# Substitutions in a minibinder against a YbjN domain-containing protein

An arginine projects from one helix of the target, a YbjN domain-containing protein from Cyanophyceae, in a stretch otherwise made largely of small or uncharged residues. That helix and a neighbouring one formed most of the site for a 63-residue minibinder, which lay against it through its first two helices.

Target sequence: MVYSEPLIDRSPEGFPGLMEEPPRYVEVVSAVVSSLKEDAAYENHEQGHTWKFTYGSVEVFVHLSGESPEDTLLVWSPVLSLPVAEPAKLMQKLLEKNWSETLEARFCIWNNQVVLNHHRTLEGLSAGEISRAITLVASLADEYDEQLQAEFPKA

Starting binder sequence: QRPETADDRILKDAGATLLSLLQTMLRTGKGSEKLVEFVAENVGNIAKKSPGAAELIAELAKQ

Co-folded model of the target and the binder:
Amino acid sequence: MVYSEPLIDRSPEGFPGLMEEPPRYVEVVSAVVSSLKEDAAYENHEQGHTWKFTYGSVEVFVHLSGESPEDTLLVWSPVLSLPVAEPAKLMQKLLEKNWSETLEARFCIWNNQVVLNHHRTLEGLSAGEISRAITLVASLADEYDEQLQAEFPKA
Amino acid sequence: QRPETADDRILKDAGATLLSLLQTMLRTGKGSEKLVEFVAENVGNIAKKSPGAAELIAELAKQ
Repeated sequence: MVYSEPLIDRSPEGFPGLMEEPPRYVEVVSAVVSSLKEDAAYENHEQGHTWKFTYGSVEVFVHLSGESPEDTLLVWSPVLSLPVAEPAKLMQKLLEKNWSETLEARFCIWNNQVVLNHHRTLEGLSAGEISRAITLVASLADEYDEQLQAEFPKA
Repeated sequence: QRPETADDRILKDAGATLLSLLQTMLRTGKGSEKLVEFVAENVGNIAKKSPGAAELIAELAKQ
């Protein structure tokens, strides 16, 4: 090259570091989600990034609100619509499962649905933890949606 | 939807973590059949996308 180097620069944050800069969380989540489901839908919008895919009988959503340590990763999947015939029995069962069966995921109620959810801040979050969270929510939601729907019919 | 190649470091971390989960579930008998199957499938998909991850996964699976 005689005279000019390619200037580009989207050059990432390599200039000041002695070591390569870590990837942005959007890149980590994108790589993990695509390794699990190649055809996941993706949208970048003002509240952050959302990926969506179907696993078995459920839809799984992944939301990343930003890149700062206080931003959040939310992985969630609806499993049962409310109301149901025996709501007190359902709620007790969900709380018991949260203690023993869901690891870092948990049953929650949101928007008149029972959802399985993993929600945390980004500080200290690794690609392995992201992959584990998405895998647990997807698999547990698919396993429990049929069980809960059969045991707790609509009101 | 960009089909970008994932960083080999990202997929090594994801694959090692999922393999560890799989091995724990098989050793303890905990985890449903569906969870075990999905974790195993995801380890395989990671290995197909990243030769470095595949090598690490194979090494860790010997343990």

All structures and outcomes here were computed, and none was measured in an experiment. Each variant was made from the best design so far and compared with it.

1. The prediction for K49Q was impaired binding to the target. K49, on binder helix 2, had rested against target S34 and S35, and with glutamine there the binder could not be placed reliably. The lysine's reach or charge may have mattered in this background, but the contacts did not establish which. The starting design was kept.

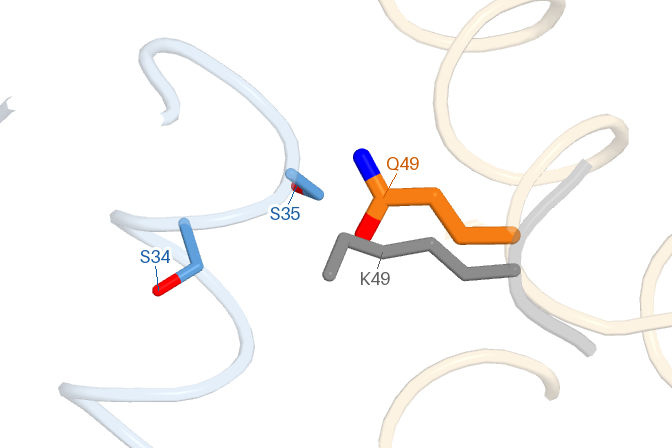
K49Q beside target S34 and S35, with the old side chain in gray, the new one in orange and target residues in blue. The close-ups each come from a single predicted structure, whose polar contacts are dashed; the description keeps to bonds found in a majority of the models.

2. The A6V/A14S variant was predicted to be a worse binder than the starting design. On binder helix 1, A6 had no consistent contact with the target, whereas A14 grazed target V32, A127, G128 and S131. The variant gave no dependable complex. A hydroxyl may be awkward in the close quarters around position 14, although neither substitution was tested alone.

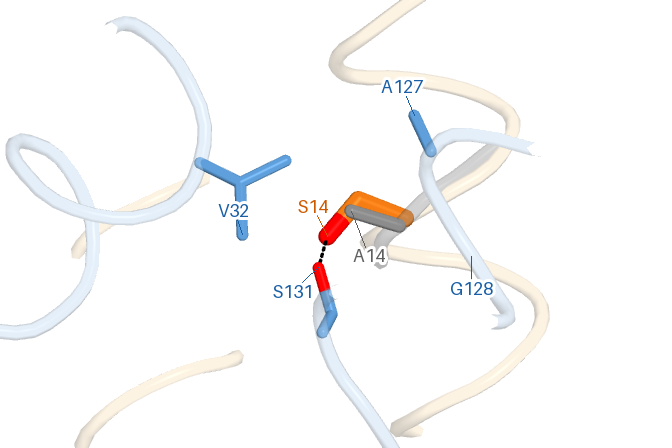
A14S with target V32, A127, G128 and S131.

3. According to the prediction, I10L made the binder worse at holding the target. I10, on helix 1, had nestled into a nonpolar patch of target P23, V28, A31 and A127, and the leucine variant's placement was uncertain. Leucine has the same volume but branches farther from the backbone, so this design may have been sensitive to shape at that patch.

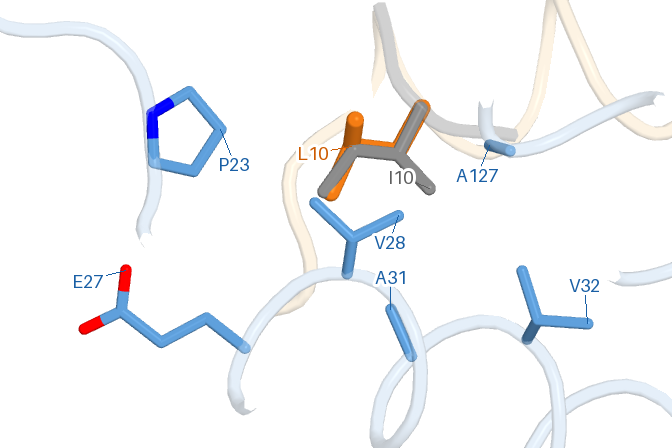
I10L among target P23, V28, A31 and A127.

4. L21D helped binding in the model. On helix 1, L21 had simply leaned against target R132, the projecting arginine, whereas aspartate formed a salt bridge with it. Binder D13 lost its hydrogen bond to the backbone of target G128, and binder T17 lost contact with R132, but the charge pairing apparently outweighed both. L21D was carried forward.

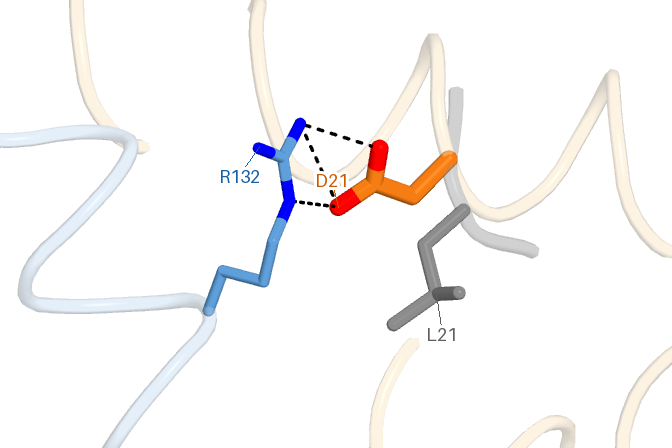
L21D next to target R132.

5. The binder with T17D was expected to bind far less avidly than the best design so far. T17, one helical turn from D21, had lain against target G128, and the variant had no reliable docked arrangement. A glycine lets a partner approach the backbone closely, and a carboxylate there would probably shed water without adequate compensation, even with target R132 nearby.

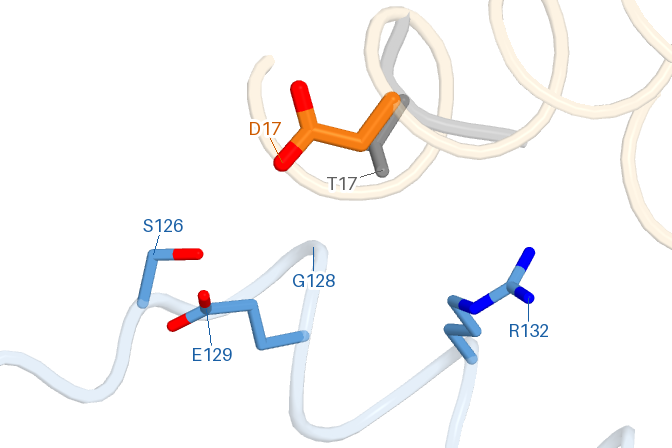
T17D with target S126, G128, E129 and R132.

6. With L18N/L35S, the modelled complex seemed much more loosely bound. L18 on helix 1 had contacted target S131, and L35 on helix 2 had met target L136. With both replaced by smaller polar residues, no convincing complex emerged. Loss of nonpolar surface, at the interface or between the binder's own helices, was a plausible cause, but the effect could not be assigned to either position.

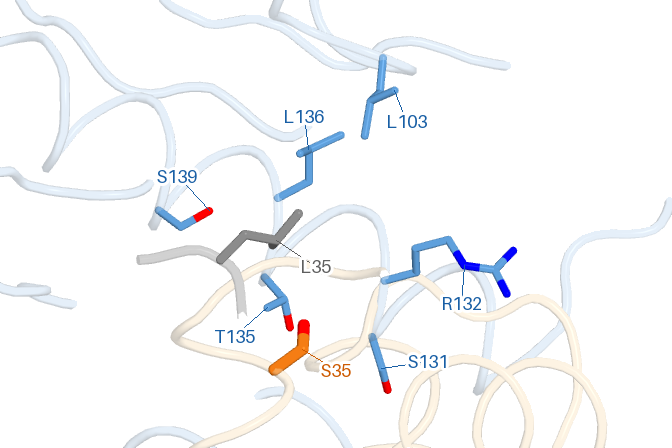
L35S, laid onto the earlier design's pose, near target L103, T135, L136 and S139.

7. For D13L, the model reported severely impaired binding. D13, on helix 1, had sat against target A127 and hydrogen-bonded to its backbone, near the start of a target helix. Aspartate suits such places because backbone NH groups are exposed there. The leucine variant could not be positioned with confidence, probably because its side chain cannot accept that bond.

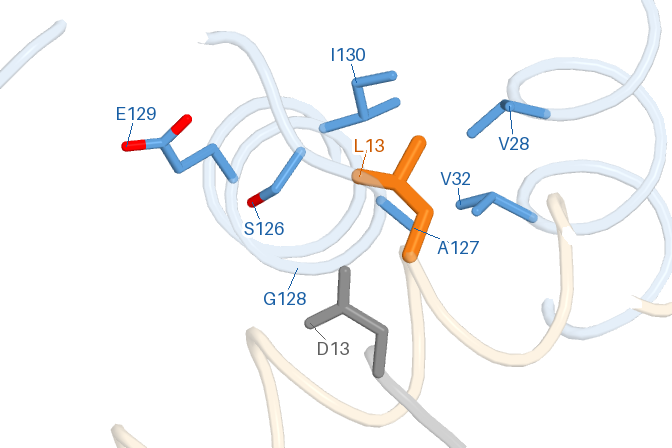
D13L, superimposed on the earlier design's pose, beside target S126, A127 and G128.

8. The D7P variant came out of the calculation as a worse binder than the best design so far. D7 had only brushed target A31, and proline made no lasting contact. Farther along helix 1, however, the salt bridge from binder R9 to target E20 disappeared. Proline lacks a backbone NH and may have distorted the beginning of the helix enough to displace R9.

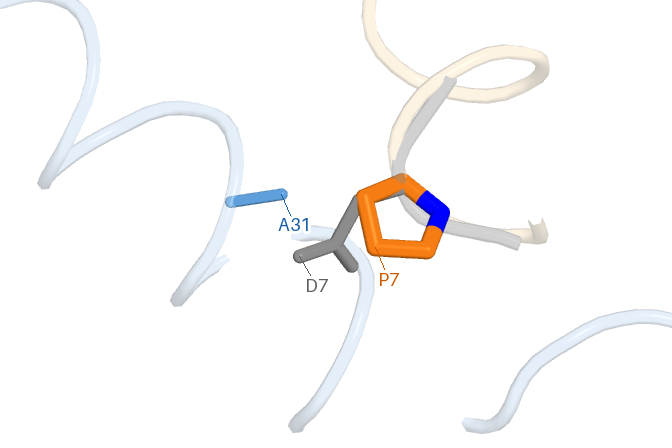
D7P near target A31.

9. N45Y was predicted to make the binder far worse at holding the target. N45, on helix 2, had made glancing contact with target S35 and L36, and the tyrosine variant found no well-defined binding position. Light contact need not mean spare room, and the ring may have been too large for the gap.

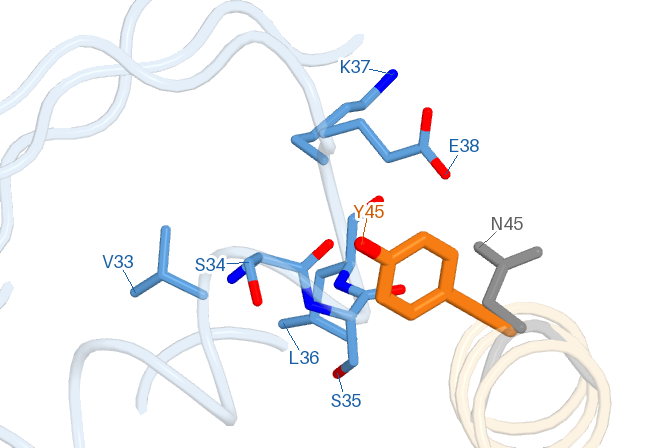
N45Y, laid onto the earlier design's pose, alongside target S34, S35, L36 and K37.

10. R9Y/K49S hurt computed binding. Binder position 9 gave up its salt bridge with target E20, and the tyrosine settled against target F15 instead. Serine at binder position 49 still touched target S35, as lysine had. The lost charge pair was the more visible change and a reasonable suspect, though the two substitutions were not separated.

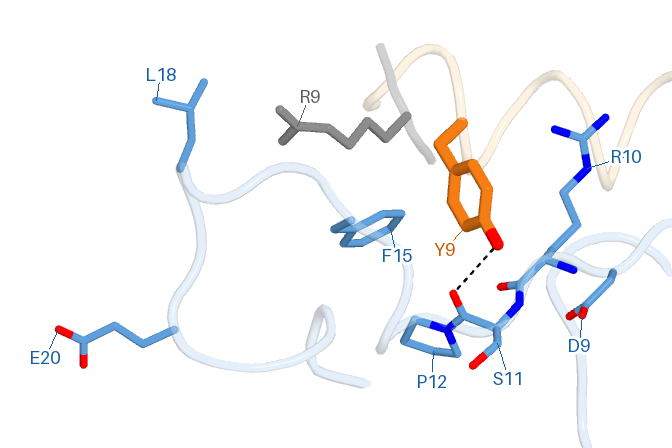
R9Y with target residues including F15, L18 and E20.

11. The binder with V39T was predicted to bind far more avidly than the best design so far. On helix 2, valine and threonine alike only skimmed target T135, so the local contacts did not explain so large a gain. Elsewhere, binder I46 came to rest against target L36. Exchanging a methyl for a hydroxyl may have subtly reseated the helix. V39T was carried forward with L21D.

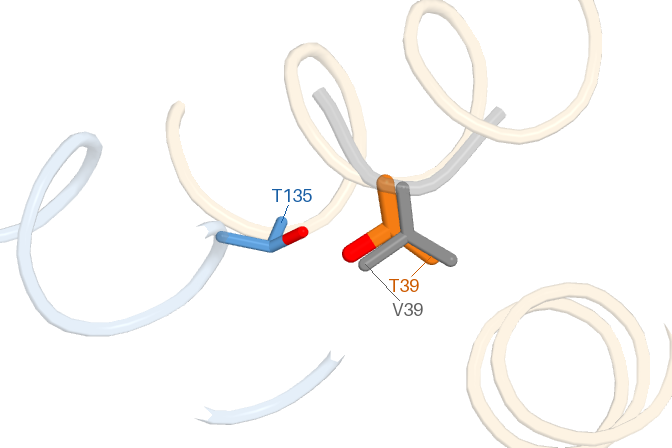
V39T beside target T135.

12. With L11W/F38K, the predicted complex seemed far more loosely bound. On helix 1, L11 had touched target S35, while tryptophan lay against target A31 and hydrogen-bonded to its backbone. On helix 2, F38 had covered target Y55, A138, S139 and D142, of which lysine retained Y55 and S139. Binder I46 also parted from target L36. Either the missing ring at 38 or the added bulk at 11 could have been responsible, or both.

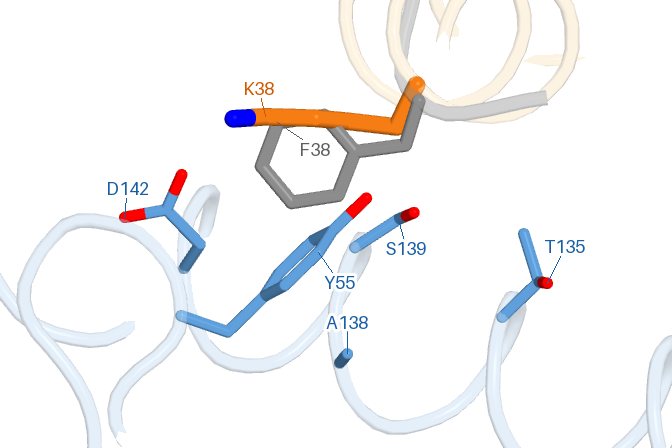
F38K with target Y55, T135, A138, S139 and D142.

13. The computed result for A14H was greatly impaired binding. The alanine methyl had sat in light contact with target V32, A127, G128 and S131, and histidine left the binder without a trustworthy placement. An imidazole probably could not fit where the helices approached so closely. The earlier variant containing A14S was consistent with a preference for a small nonpolar residue here.

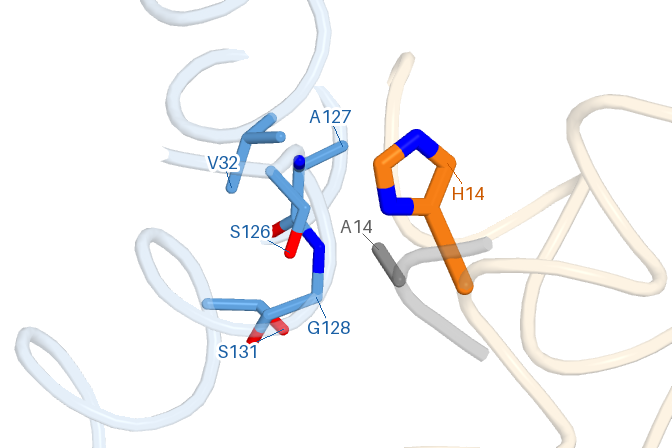
A14H, superimposed on the earlier design's pose, among target V32, A127, G128 and S131.

14. F38Y/G52Y helped predicted binding. Tyrosine at binder position 38 kept the ring's contacts with target Y55, A138 and S139, and exchanged D142 for T135. Position 52, on helix 3, made no persistent target contact before or after, though replacing glycine could have steadied that helix. Neither substitution could be credited alone, and both joined L21D and V39T in the best design so far.

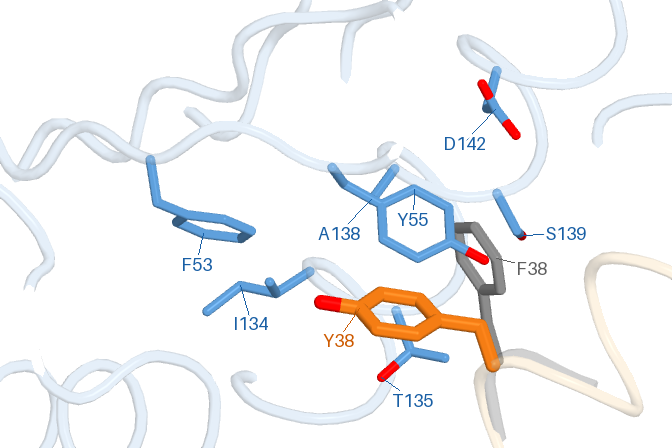
F38Y with target F53, Y55, T135, A138 and S139.

15. The binder with L35R was expected to bind about as avidly as the best design so far. L35 had by now been contacting target T135, L136 and S139, and arginine kept only L136, presumably through its aliphatic stem. Meanwhile binder D13 regained its hydrogen bond to the backbone of target G128, and binder T17 again met target R132. These changes may have offset one another. Leucine was retained.

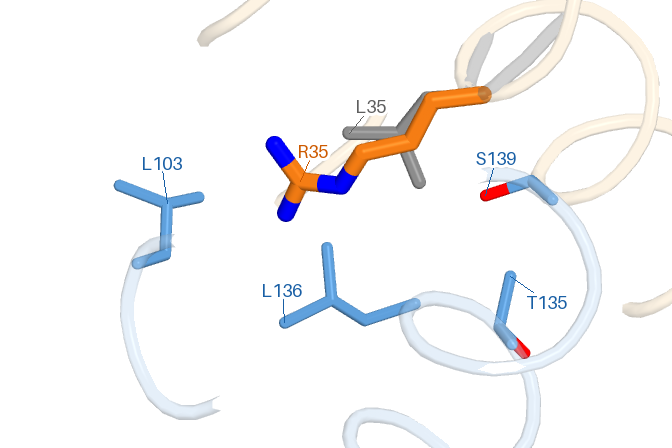
L35R near target L103, T135, L136 and S139.

16. With K49N, the modelled complex seemed about as tightly bound as before. Asparagine preserved the lysine's contact with target S35 and added a hydrogen bond to its backbone, which may merely have replaced one to water. A long, charged side chain was thus dispensable in this design, although glutamine had fared worse in the starting one. Lysine stayed.

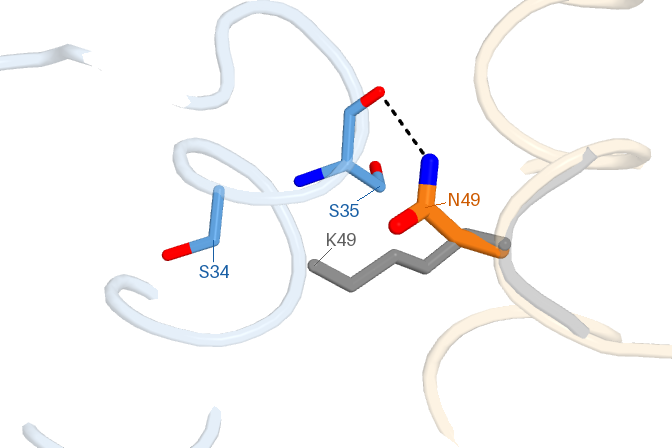
K49N beside target S34 and S35.

17. According to the prediction, I10L in this later background made the binder no better or worse at holding the target. Leucine kept target P23 and V28 and touched A127 in place of A31. Binder D13 gained the hydrogen bond to the backbone of target G128, while binder K34 lost its packing against target D142. The same substitution had been unfavorable in variant 3, so the changes accumulated since may have made the interface more forgiving. Isoleucine was retained.

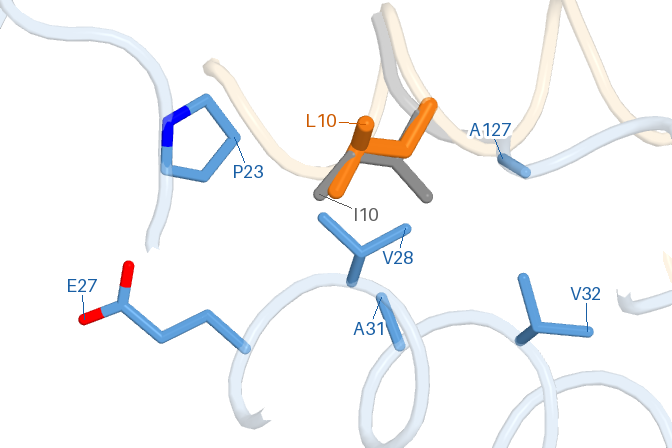
I10L with target P23, V28, A31 and A127.

The best design overall was variant 14, which carried L21D/F38Y/V39T/G52Y. It was predicted to bind far better than the starting design, and its interface was modelled with confidence.

Final binder sequence: QRPETADDRILKDAGATLLSDLQTMLRTGKGSEKLVEYTAENVGNIAKKSPYAAELIAELAKQ

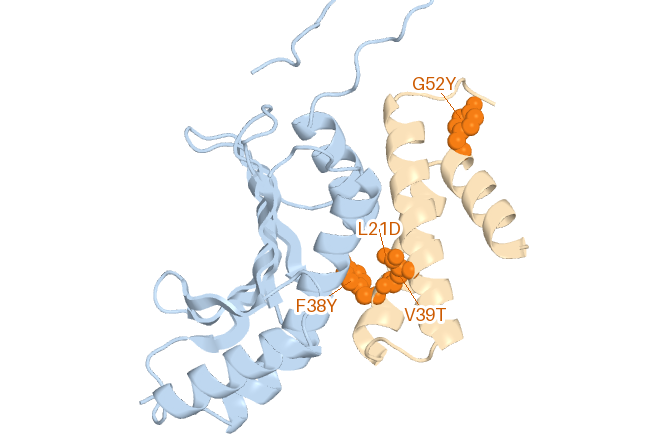
The whole final complex, with the target in pale blue, the binder in pale orange and the side chains changed by L21D/F38Y/V39T/G52Y as orange spheres.

Along binder helix 1, the predictions favored polar residues with specific partners: aspartate at 21 for target R132, aspartate at 13 for the backbone of target A127, and probably arginine at 9 for target E20. Between them they favored compact, uncharged side chains, alanine at 14 and threonine at 17, where the binder passed close to target G128. Position 10 covered the patch around target P23 and V28 with a branched aliphatic residue, isoleucine being the safer choice across backgrounds.

Along helix 2, they favored threonine at 39, the clearest gain from a single substitution, which came with contact between binder I46 and target L36. The best design also had an aromatic ring at 38 against target Y55, a tyrosine that arrived together with the one at binder position 52. Position 35 accepted either leucine or arginine against target L136, and position 49 tolerated asparagine in the final background. Binder S32, K34 and N42 made polar links to target E143, D142 and T135, respectively, but were never varied.

The predictions argued against bulky rings at binder positions 14 and 45, a carboxylate at 17, a nonpolar replacement at 13 and proline at 7. They also disfavored making both 18 and 35 small and polar, and combining tryptophan at 11 with lysine at 38.